A nanobody against a Mesorhizobium transcriptional regulator

The target was a winged helix-turn-helix transcriptional regulator from an unclassified Mesorhizobium.

Target sequence: MLPCRICGRSTVVALAEEDRSEKLPSYAASAAGLLAAMGNEKRLLSLFIMAKGEIRVRDLAFRVGLSQPALSQHLVMLRKFDLVAKRRERNTTFYSCTDRALKLIQLLERWVENDMLSDLNP

Starting nanobody, numbered sequentially along the chain: EVQLVESGGGLVQAGGSLGLSCSASGLDIDLNIMGWYRQAPGKQREFVARITMFDRITYADTVKGRFTISRDNAKNTVYLQMNSLKPEDTAVYYCSSLDFRLERYWGQGTLVTVSS

Structure prediction before any mutation:
């Protein structure tokens, strides 16, 4: 269990003693929500595609293999956590990743690349 | 169905150059970590080069400075340019992909022979 670097406290050891008497810090609930928003295969694939460039909703739905209504539900979830931005131009809606999403996706790729399943057993 | 098809292998003199291609179907290479591996006779398969979705590139120490990995997303093709080839580079070269589900796919391989 890693210490919490965001709050500036070393709460890992304290949580082991305080589980019976204190609630977890509120940042944990927010972070868990963010990770849950990313923890779906279609939402994650959508984020990877949008990280490569702005895309129309219709084209994104086609690429991830979803109907547009189903994709829209996923996009609502992603937007709630500031992972995507939308832009309208006339009758067309475009989606792209936010800076938050780009940073998270790139971290995930570095972790996969560096931690390697890809290199240890070809 | 995912298929990776390598081409461009052959016989080349030491010090020469050879370009390999890996044509992908059933996946988008721009959404995969793409790589090259090689297997010399009697040896285990070893890593050669890798290019990530965001174009971060890693090489094995034994090929660094001599080999270049690249890709053309429009053609869904990954390349390996091999320069200053040595007899020790003789191997079957395999294209590989790793998707976000951590599923790995392999091509059938293309033989590269470097003669003295």
């Amino acid at each position: 269990m890693l210490p919490c670097r965001i709050c500036g406290r070393s709460t890992v050891v304290a949580l082991a003693e305080e589980d019976r008497s204190e609630k977890l810090p509120s940042y944990a609930a927010s972070a868990a929500g963010l990770l849950a928003a990313m923890g779906n295969e279609k939402r994650l694939l959508s984020l990877f595609i949008m990280a490569k460039g702005e895309i129309r909703v219709r084209d994104l739905a086609f690429r991830v293999g979803l109907s547009q209504p189903a994709l829209s539900q996923h996009l609502v979830m992603l937007r709630k956590f500031d992972l995507v931005a939308k832009r309208r131009e006339r009758n067309t809606t475009f989606y792209s990743c936010t800076d938050r999403a780009l940073k998270l996706i790139q971290l995930l790729e570095r972790w996969v690349e560096n931690d390697m399943l890809s290199d240890l057993n070809p | 169905e995912v298929q990776l098809v390598e081409s461009g292998g052959g016989l080349v003199q030491a010090g020469g150059s050879l370009g390999l291609s890996c044509s992908a179907s059933g996946l988008d290479i721009d959404l995969n970590i793409m790589g090259w591996y090689r297997q010399a006779p009697g040896k285990q398969r070893e890593f050669v080069a890798r290019i990530t979705m965001f174009d971060r590139i890693t090489y094995a120490d034994t090929v660094k400075g001599r080999f270049t990995i690249s890709r053309d997303n429009a053609k869904n093709t990954v390349y390996l340019q091999m320069n200053s080839l040595k007899p020790e580079d003789t191997a079957v070269y395999y294209c590989s992909s790793l998707d976000f589900r951590l599923e790995r796919y392999w091509g059938q391989g293309t033989l590269v022979t470097v003669s003295s």

Every structure and outcome here came from a model's prediction, not from an experiment.

The first candidate, N32S/F54L, gave tighter predicted binding than the starting nanobody. Binder position 32 made no lasting contact as either residue. In CDR2, Phe54 had rested against the target's Ala51, Ile105, Gln106 and Glu109. Leu54 exchanged Ala51 for Phe48 and added a backbone hydrogen bond to Glu109. The smaller, more flexible leucine may have fitted better, though the mutations were not tested separately. This candidate became the current lead.

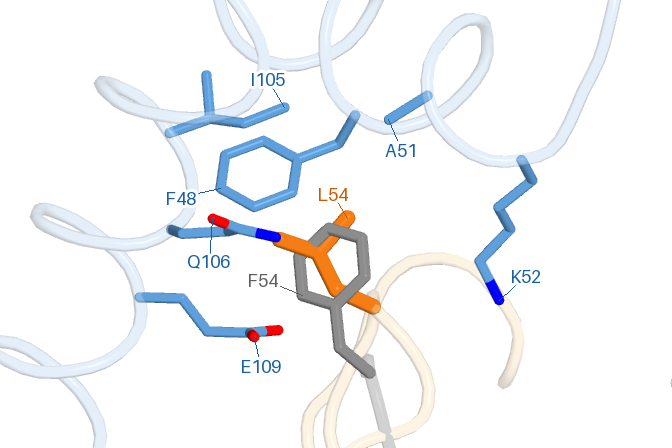
F54L near target Phe48, Ala51, Ile105, Gln106 and Glu109, with the old side chain gray, the new one orange and target residues blue. Throughout, dashed lines are the polar contacts of just the one model drawn; only those that persist from model to model count as bonds in the text.

With L31D, predicted affinity fell sharply. Leu31 in CDR1 had touched the target's Ile49, whereas the aspartate version could not be placed reliably. A charge beside a hydrophobic patch is generally costly, but no dependable structure supported that explanation.

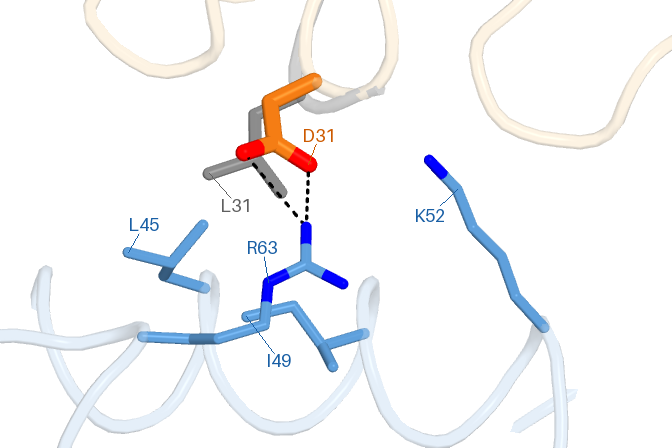
L31D with target Leu45, Ile49, Lys52 and Arg63.

The modeled complex suggested that D28Y loosened binding. Asp28 in CDR1 had formed a salt bridge with the target's Arg63, while tyrosine only grazed Phe62 and Arg63. The ring apparently offered too little to replace the charge pair.

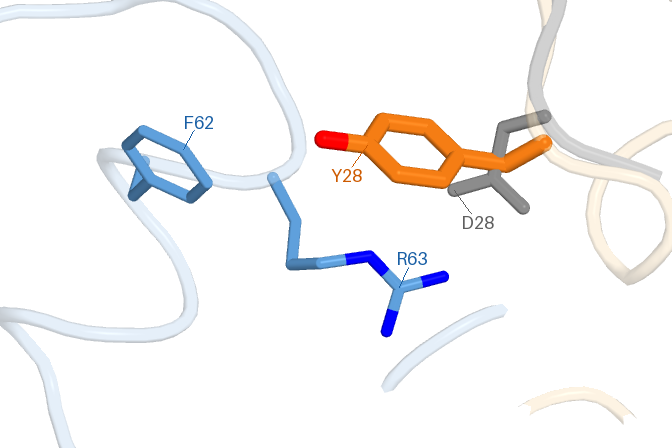
D28Y with target Phe62 and Arg63.

When T52K was introduced into the current lead, predicted binding was greatly weakened. Thr52 in CDR2 had hydrogen-bonded to the target's Glu109. Lysine lost that bond and gained a salt bridge to Glu113, while the binder's Arg50 and Thr58 lost contacts with that same glutamate. The long side chain probably disturbed its neighbors, so complementary charge was not enough.

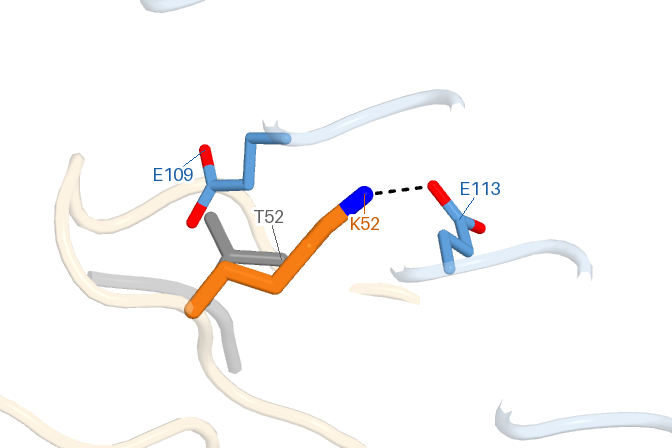
T52K with target Glu109 and Glu113.

L54F/R104E produced looser predicted binding than the current lead. The restored Phe54 regained the target's Ala51 but lacked the backbone hydrogen bond to Glu109. At the end of CDR3, Arg104 had paired with the target's Asp119, which the like-charged glutamate scarcely reached. Either loss could have contributed.

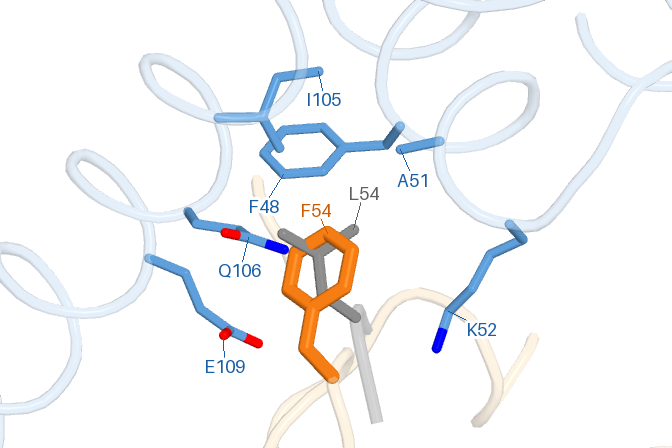
L54F with target Phe48, Ala51, Ile105, Gln106 and Glu109.

With L98Y/R104F in the binder, predicted affinity rose. Leu98 in CDR3 had touched only the target's Met116. Tyrosine spread across Val112, Asp115, Met116 and Asp119, hydrogen-bonding to Asp119 and to the backbone of Asp115. Phe104 gave up the salt bridge to Asp119 and lay against Met116, Asp119 and Leu120. Aromatic rings plausibly suited the exposed hydrophobic face of this helix, even though CDR1 shifted and binder Asp28 lost its salt bridge. The pair was carried forward as the current lead.

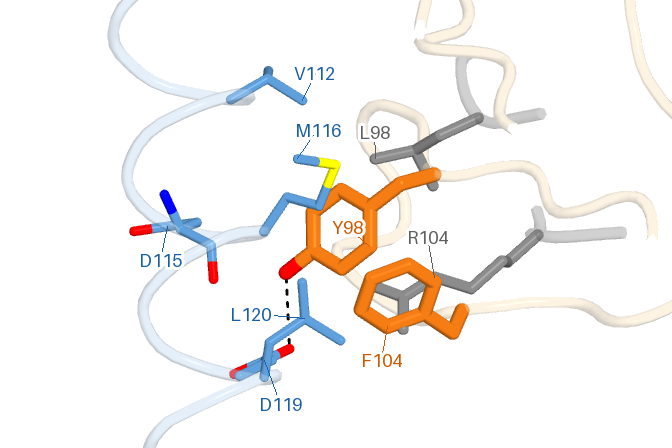
L98Y/R104F with target Val112, Asp115, Met116, Asp119 and Leu120.

Modeling indicated that D28I/Y98L loosened binding. Binder position 28 touched the target's Leu45 before and after. Leu98 kept Val112 and Met116 but lost the tyrosine's hydrogen bonds to Asp115 and Asp119. That made position 98 the likelier cause, although binder Asp30 also lost its salt bridge to target Lys52.

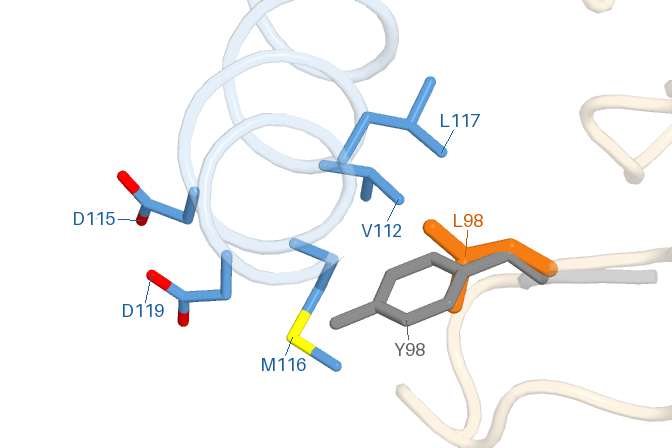
Y98L with target Val112, Asp115, Met116 and Asp119.

Introducing Y98H alone weakened predicted binding severely. Of the target residues that tyrosine had covered, histidine retained only Met116, and it made no hydrogen bond. A polar ring was evidently insufficient, perhaps because this one was too short to reach Asp119.

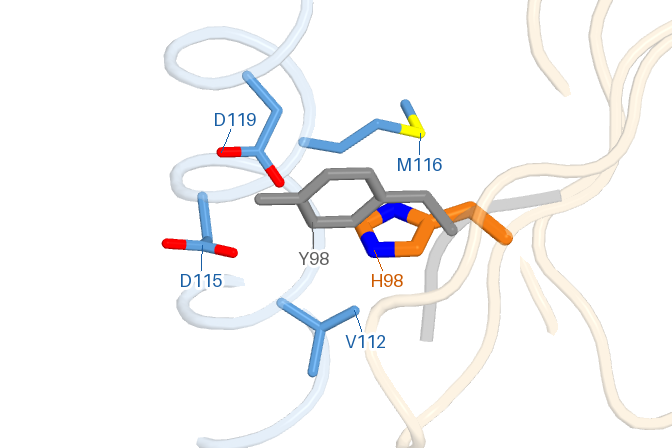
Y98H with target Val112, Asp115, Met116 and Asp119.

Compared with the current lead, L102G gave tighter predicted binding. Leu102 in CDR3 had leaned on the target's Asp115, while glycine only brushed Asp119. Elsewhere, binder Asp28 recovered its salt bridge to Arg63, Leu31 returned to Ile49, and Arg50 settled against Glu113. The local contacts did not explain the gain, but glycine may have freed the loop and let the nanobody sit differently. This became the current lead.

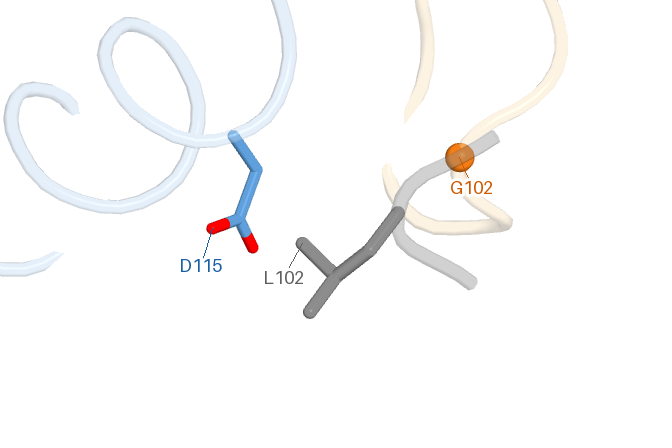
L102G with target Asp115.

With R50K/R101K, predicted affinity fell. In CDR2, Lys50 preserved the salt bridge to the target's Glu113 but lost the arginine's contact with Met116. In CDR3, Lys101 hardly reached the target's Glu41, which Arg101 had bridged. Keeping the charges had not kept the contacts, possibly because lysine lacks arginine's reach and broad, flat tip.

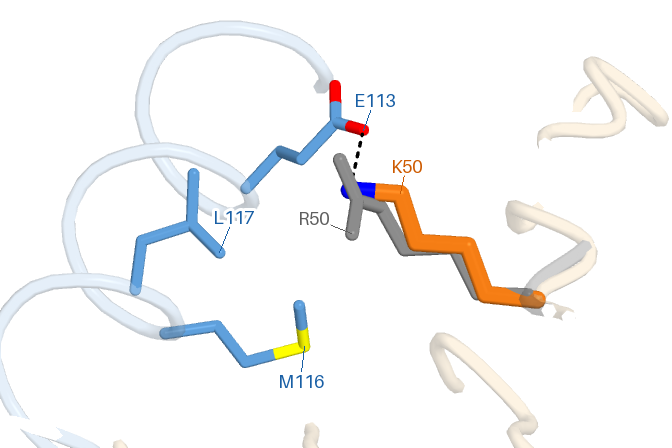
R50K with target Glu113, Met116 and Leu117.

The model suggested that Y98K loosened binding greatly. Lysine touched the target's Met116 and hydrogen-bonded to its backbone, but abandoned Val112, Asp115 and Asp119. Despite the nearby acids, it formed no salt bridge. A slender chain seemed unable to cover the surface as the tyrosine ring had.

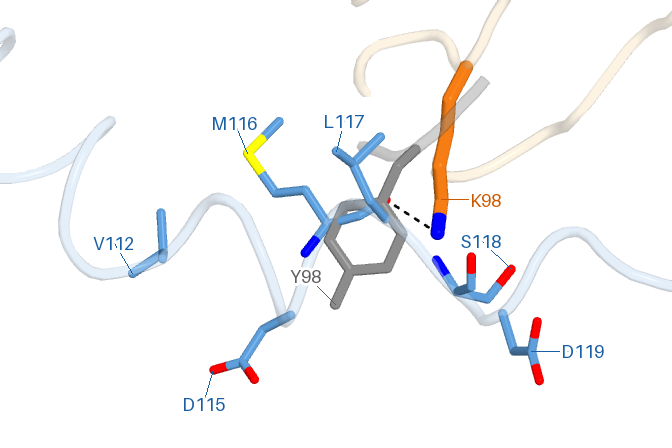
Y98K with target Val112, Asp115, Met116 and Asp119.

When D30N/L54F was introduced, predicted binding was much weakened. Asp30 in CDR1 had formed salt bridges with the target's Lys52 and Arg63, whereas neutral asparagine kept only a hydrogen bond and contact with Lys52. Phe54 retained the leucine's contacts, including the backbone bond to Glu109, and added Ala51. The lost charge therefore looked the more probable cause, though it was not isolated.

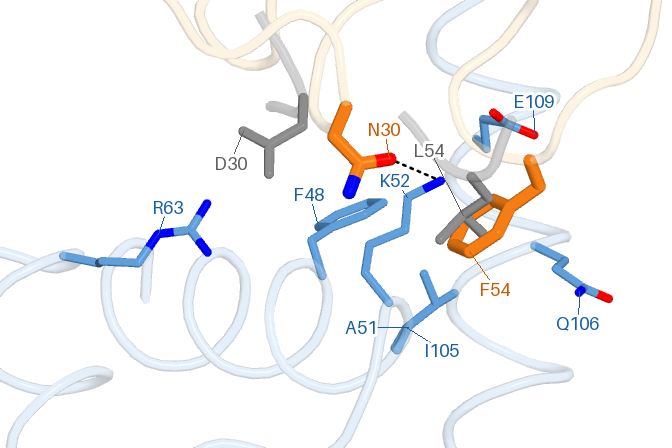
D30N/L54F with target Phe48, Ala51, Lys52, Arg63, Ile105 and Glu109.

D55S/R101K produced about the same predicted binding as the current lead, which was kept. Binder position 55 in CDR2 only skimmed the target's Glu109 as either residue. Lys101 again lost the salt bridge to Glu41. Unless serine compensated, that bridge mattered little, which pointed to R50K as the cause of the earlier R50K/R101K decline.

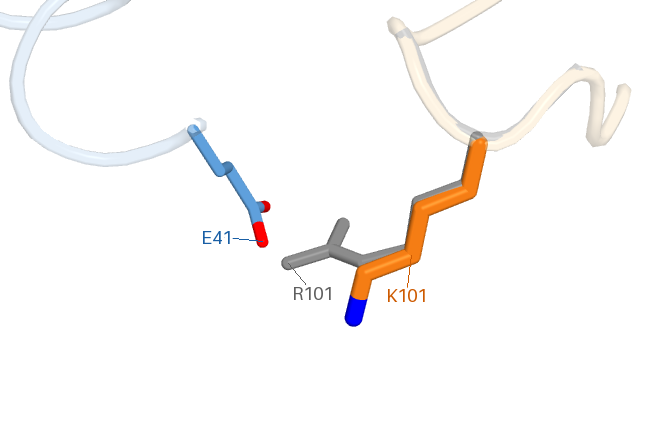
R101K with target Glu41.

With L31I in the binder, predicted affinity dropped. Isoleucine kept the leucine's contact with the target's Ile49 and added Leu45, while binder Arg50 lost some contact with Glu113. The local contacts gave no clear reason, although branching close to the backbone might have altered how CDR1 sat.

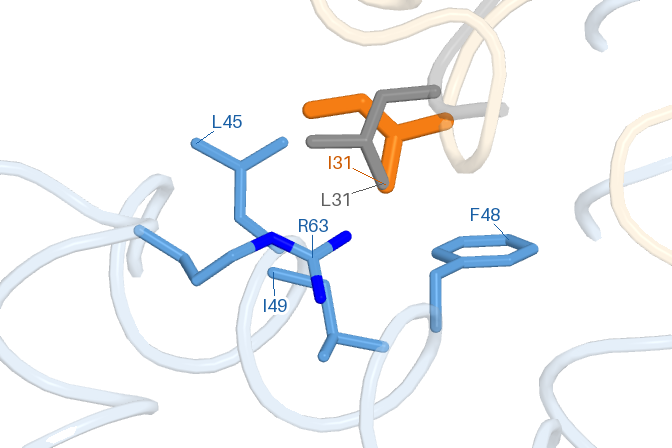
L31I with target Leu45, Phe48, Ile49 and Arg63.

According to the model, T52K/F100V loosened binding. The binder's new lysine again traded the hydrogen bond to target Glu109 for a salt bridge to Glu113. Phe100 in CDR3 had nestled among the target's Leu45, Phe48 and Val112, but the smaller valine just grazed Leu45. Since T52K had already been unfavorable alone, the cost of losing this ring remained uncertain.

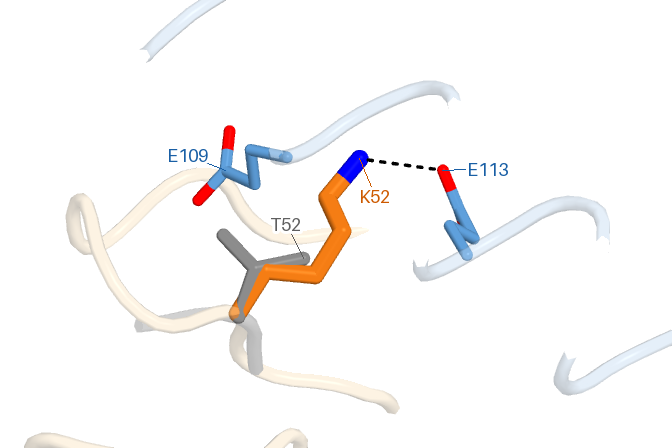
T52K with target Glu109 and Glu113.

When Y98V was introduced, predicted binding was sharply weakened. Valine reached only the target's Met116 and could not hydrogen-bond to Asp119, and binder Ile33 lost Val112. Like the other replacements, it seemed to lack tyrosine's combination of breadth and a far-reaching hydroxyl.

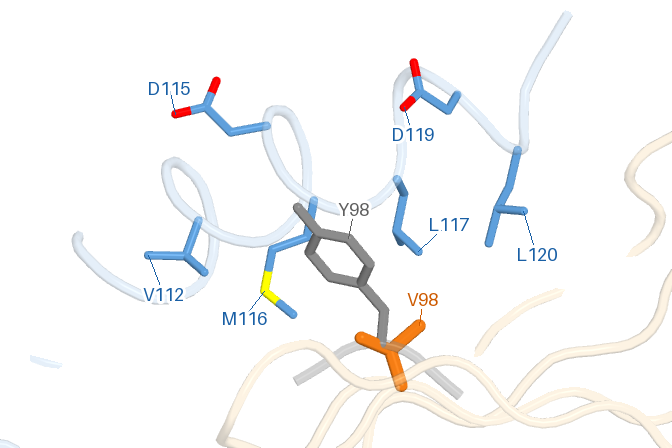
Y98V with target Val112, Asp115, Met116 and Asp119.

D30N/L31R gave far looser predicted binding than the current lead. Asn30 lost the salt bridges to the target's Lys52 and Arg63, Arg31 touched Leu45 instead of Ile49, and binder Asp28 also parted from Arg63. Making CDR1 more positive beside these basic residues was probably unfavorable, though the two effects could not be separated.

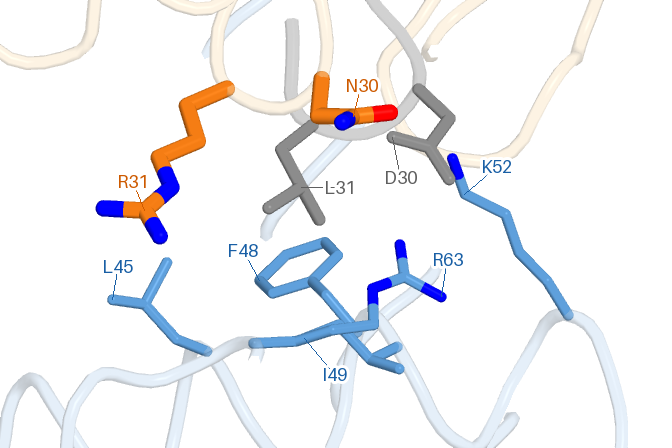
D30N/L31R with target Leu45, Ile49, Lys52 and Arg63.

With R101H, predicted affinity held roughly steady, and the current lead stayed. Histidine replaced the salt bridge to the target's Glu41 with a hydrogen bond. Together with the D55S/R101K result, this suggested that position 101 did not need a charge pair.

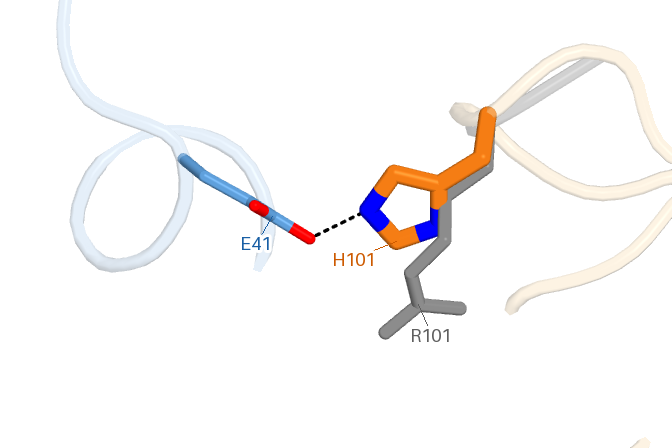
R101H with target Glu41.

The best design overall was thus the ninth candidate, carrying N32S/F54L/L98Y/L102G/R104F. It was predicted to bind far better than the starting nanobody, with a confidently modeled interface.

Final sequence: EVQLVESGGGLVQAGGSLGLSCSASGLDIDLSIMGWYRQAPGKQREFVARITMLDRITYADTVKGRFTISRDNAKNTVYLQMNSLKPEDTAVYYCSSYDFRGEFYWGQGTLVTVSS

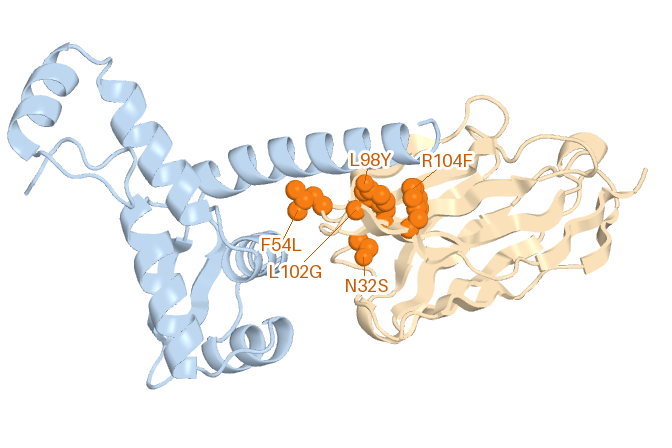
The final complex, with the target pale blue, the binder pale orange and side chains that differ from the start as orange spheres.

The predictions favored a binder that covered the target's helical surface from Val112 to Leu120 with aromatic rings. The clearest preference was for tyrosine at binder position 98, lying across Met116 and hydrogen-bonding to Asp119. Histidine, lysine and valine all did far worse there. Phe104 beside Met116 and Leu120, and Phe100 among Leu45, Phe48 and Val112, extended the hydrophobic contact, though neither was tested alone. Position 102 did better as glycine than as leucine.

In CDR1, the predictions favored acidic residues at 28 and probably 30, facing the target's Arg63 and Lys52, with leucine at 31 against Ile49. In CDR2, they favored a short, hydrogen-bonding threonine at 52 beside Glu109 and, on less direct evidence, arginine at 50 beside Glu113 and leucine at 54 against Phe48 and Ile105. Positions 55 and 101 appeared tolerant.

The changes to avoid, by these predictions, were replacing Tyr98, removing the negative charges of CDR1, putting a charged or beta-branched residue at 31, and placing lysine at 52, even though it gained a salt bridge.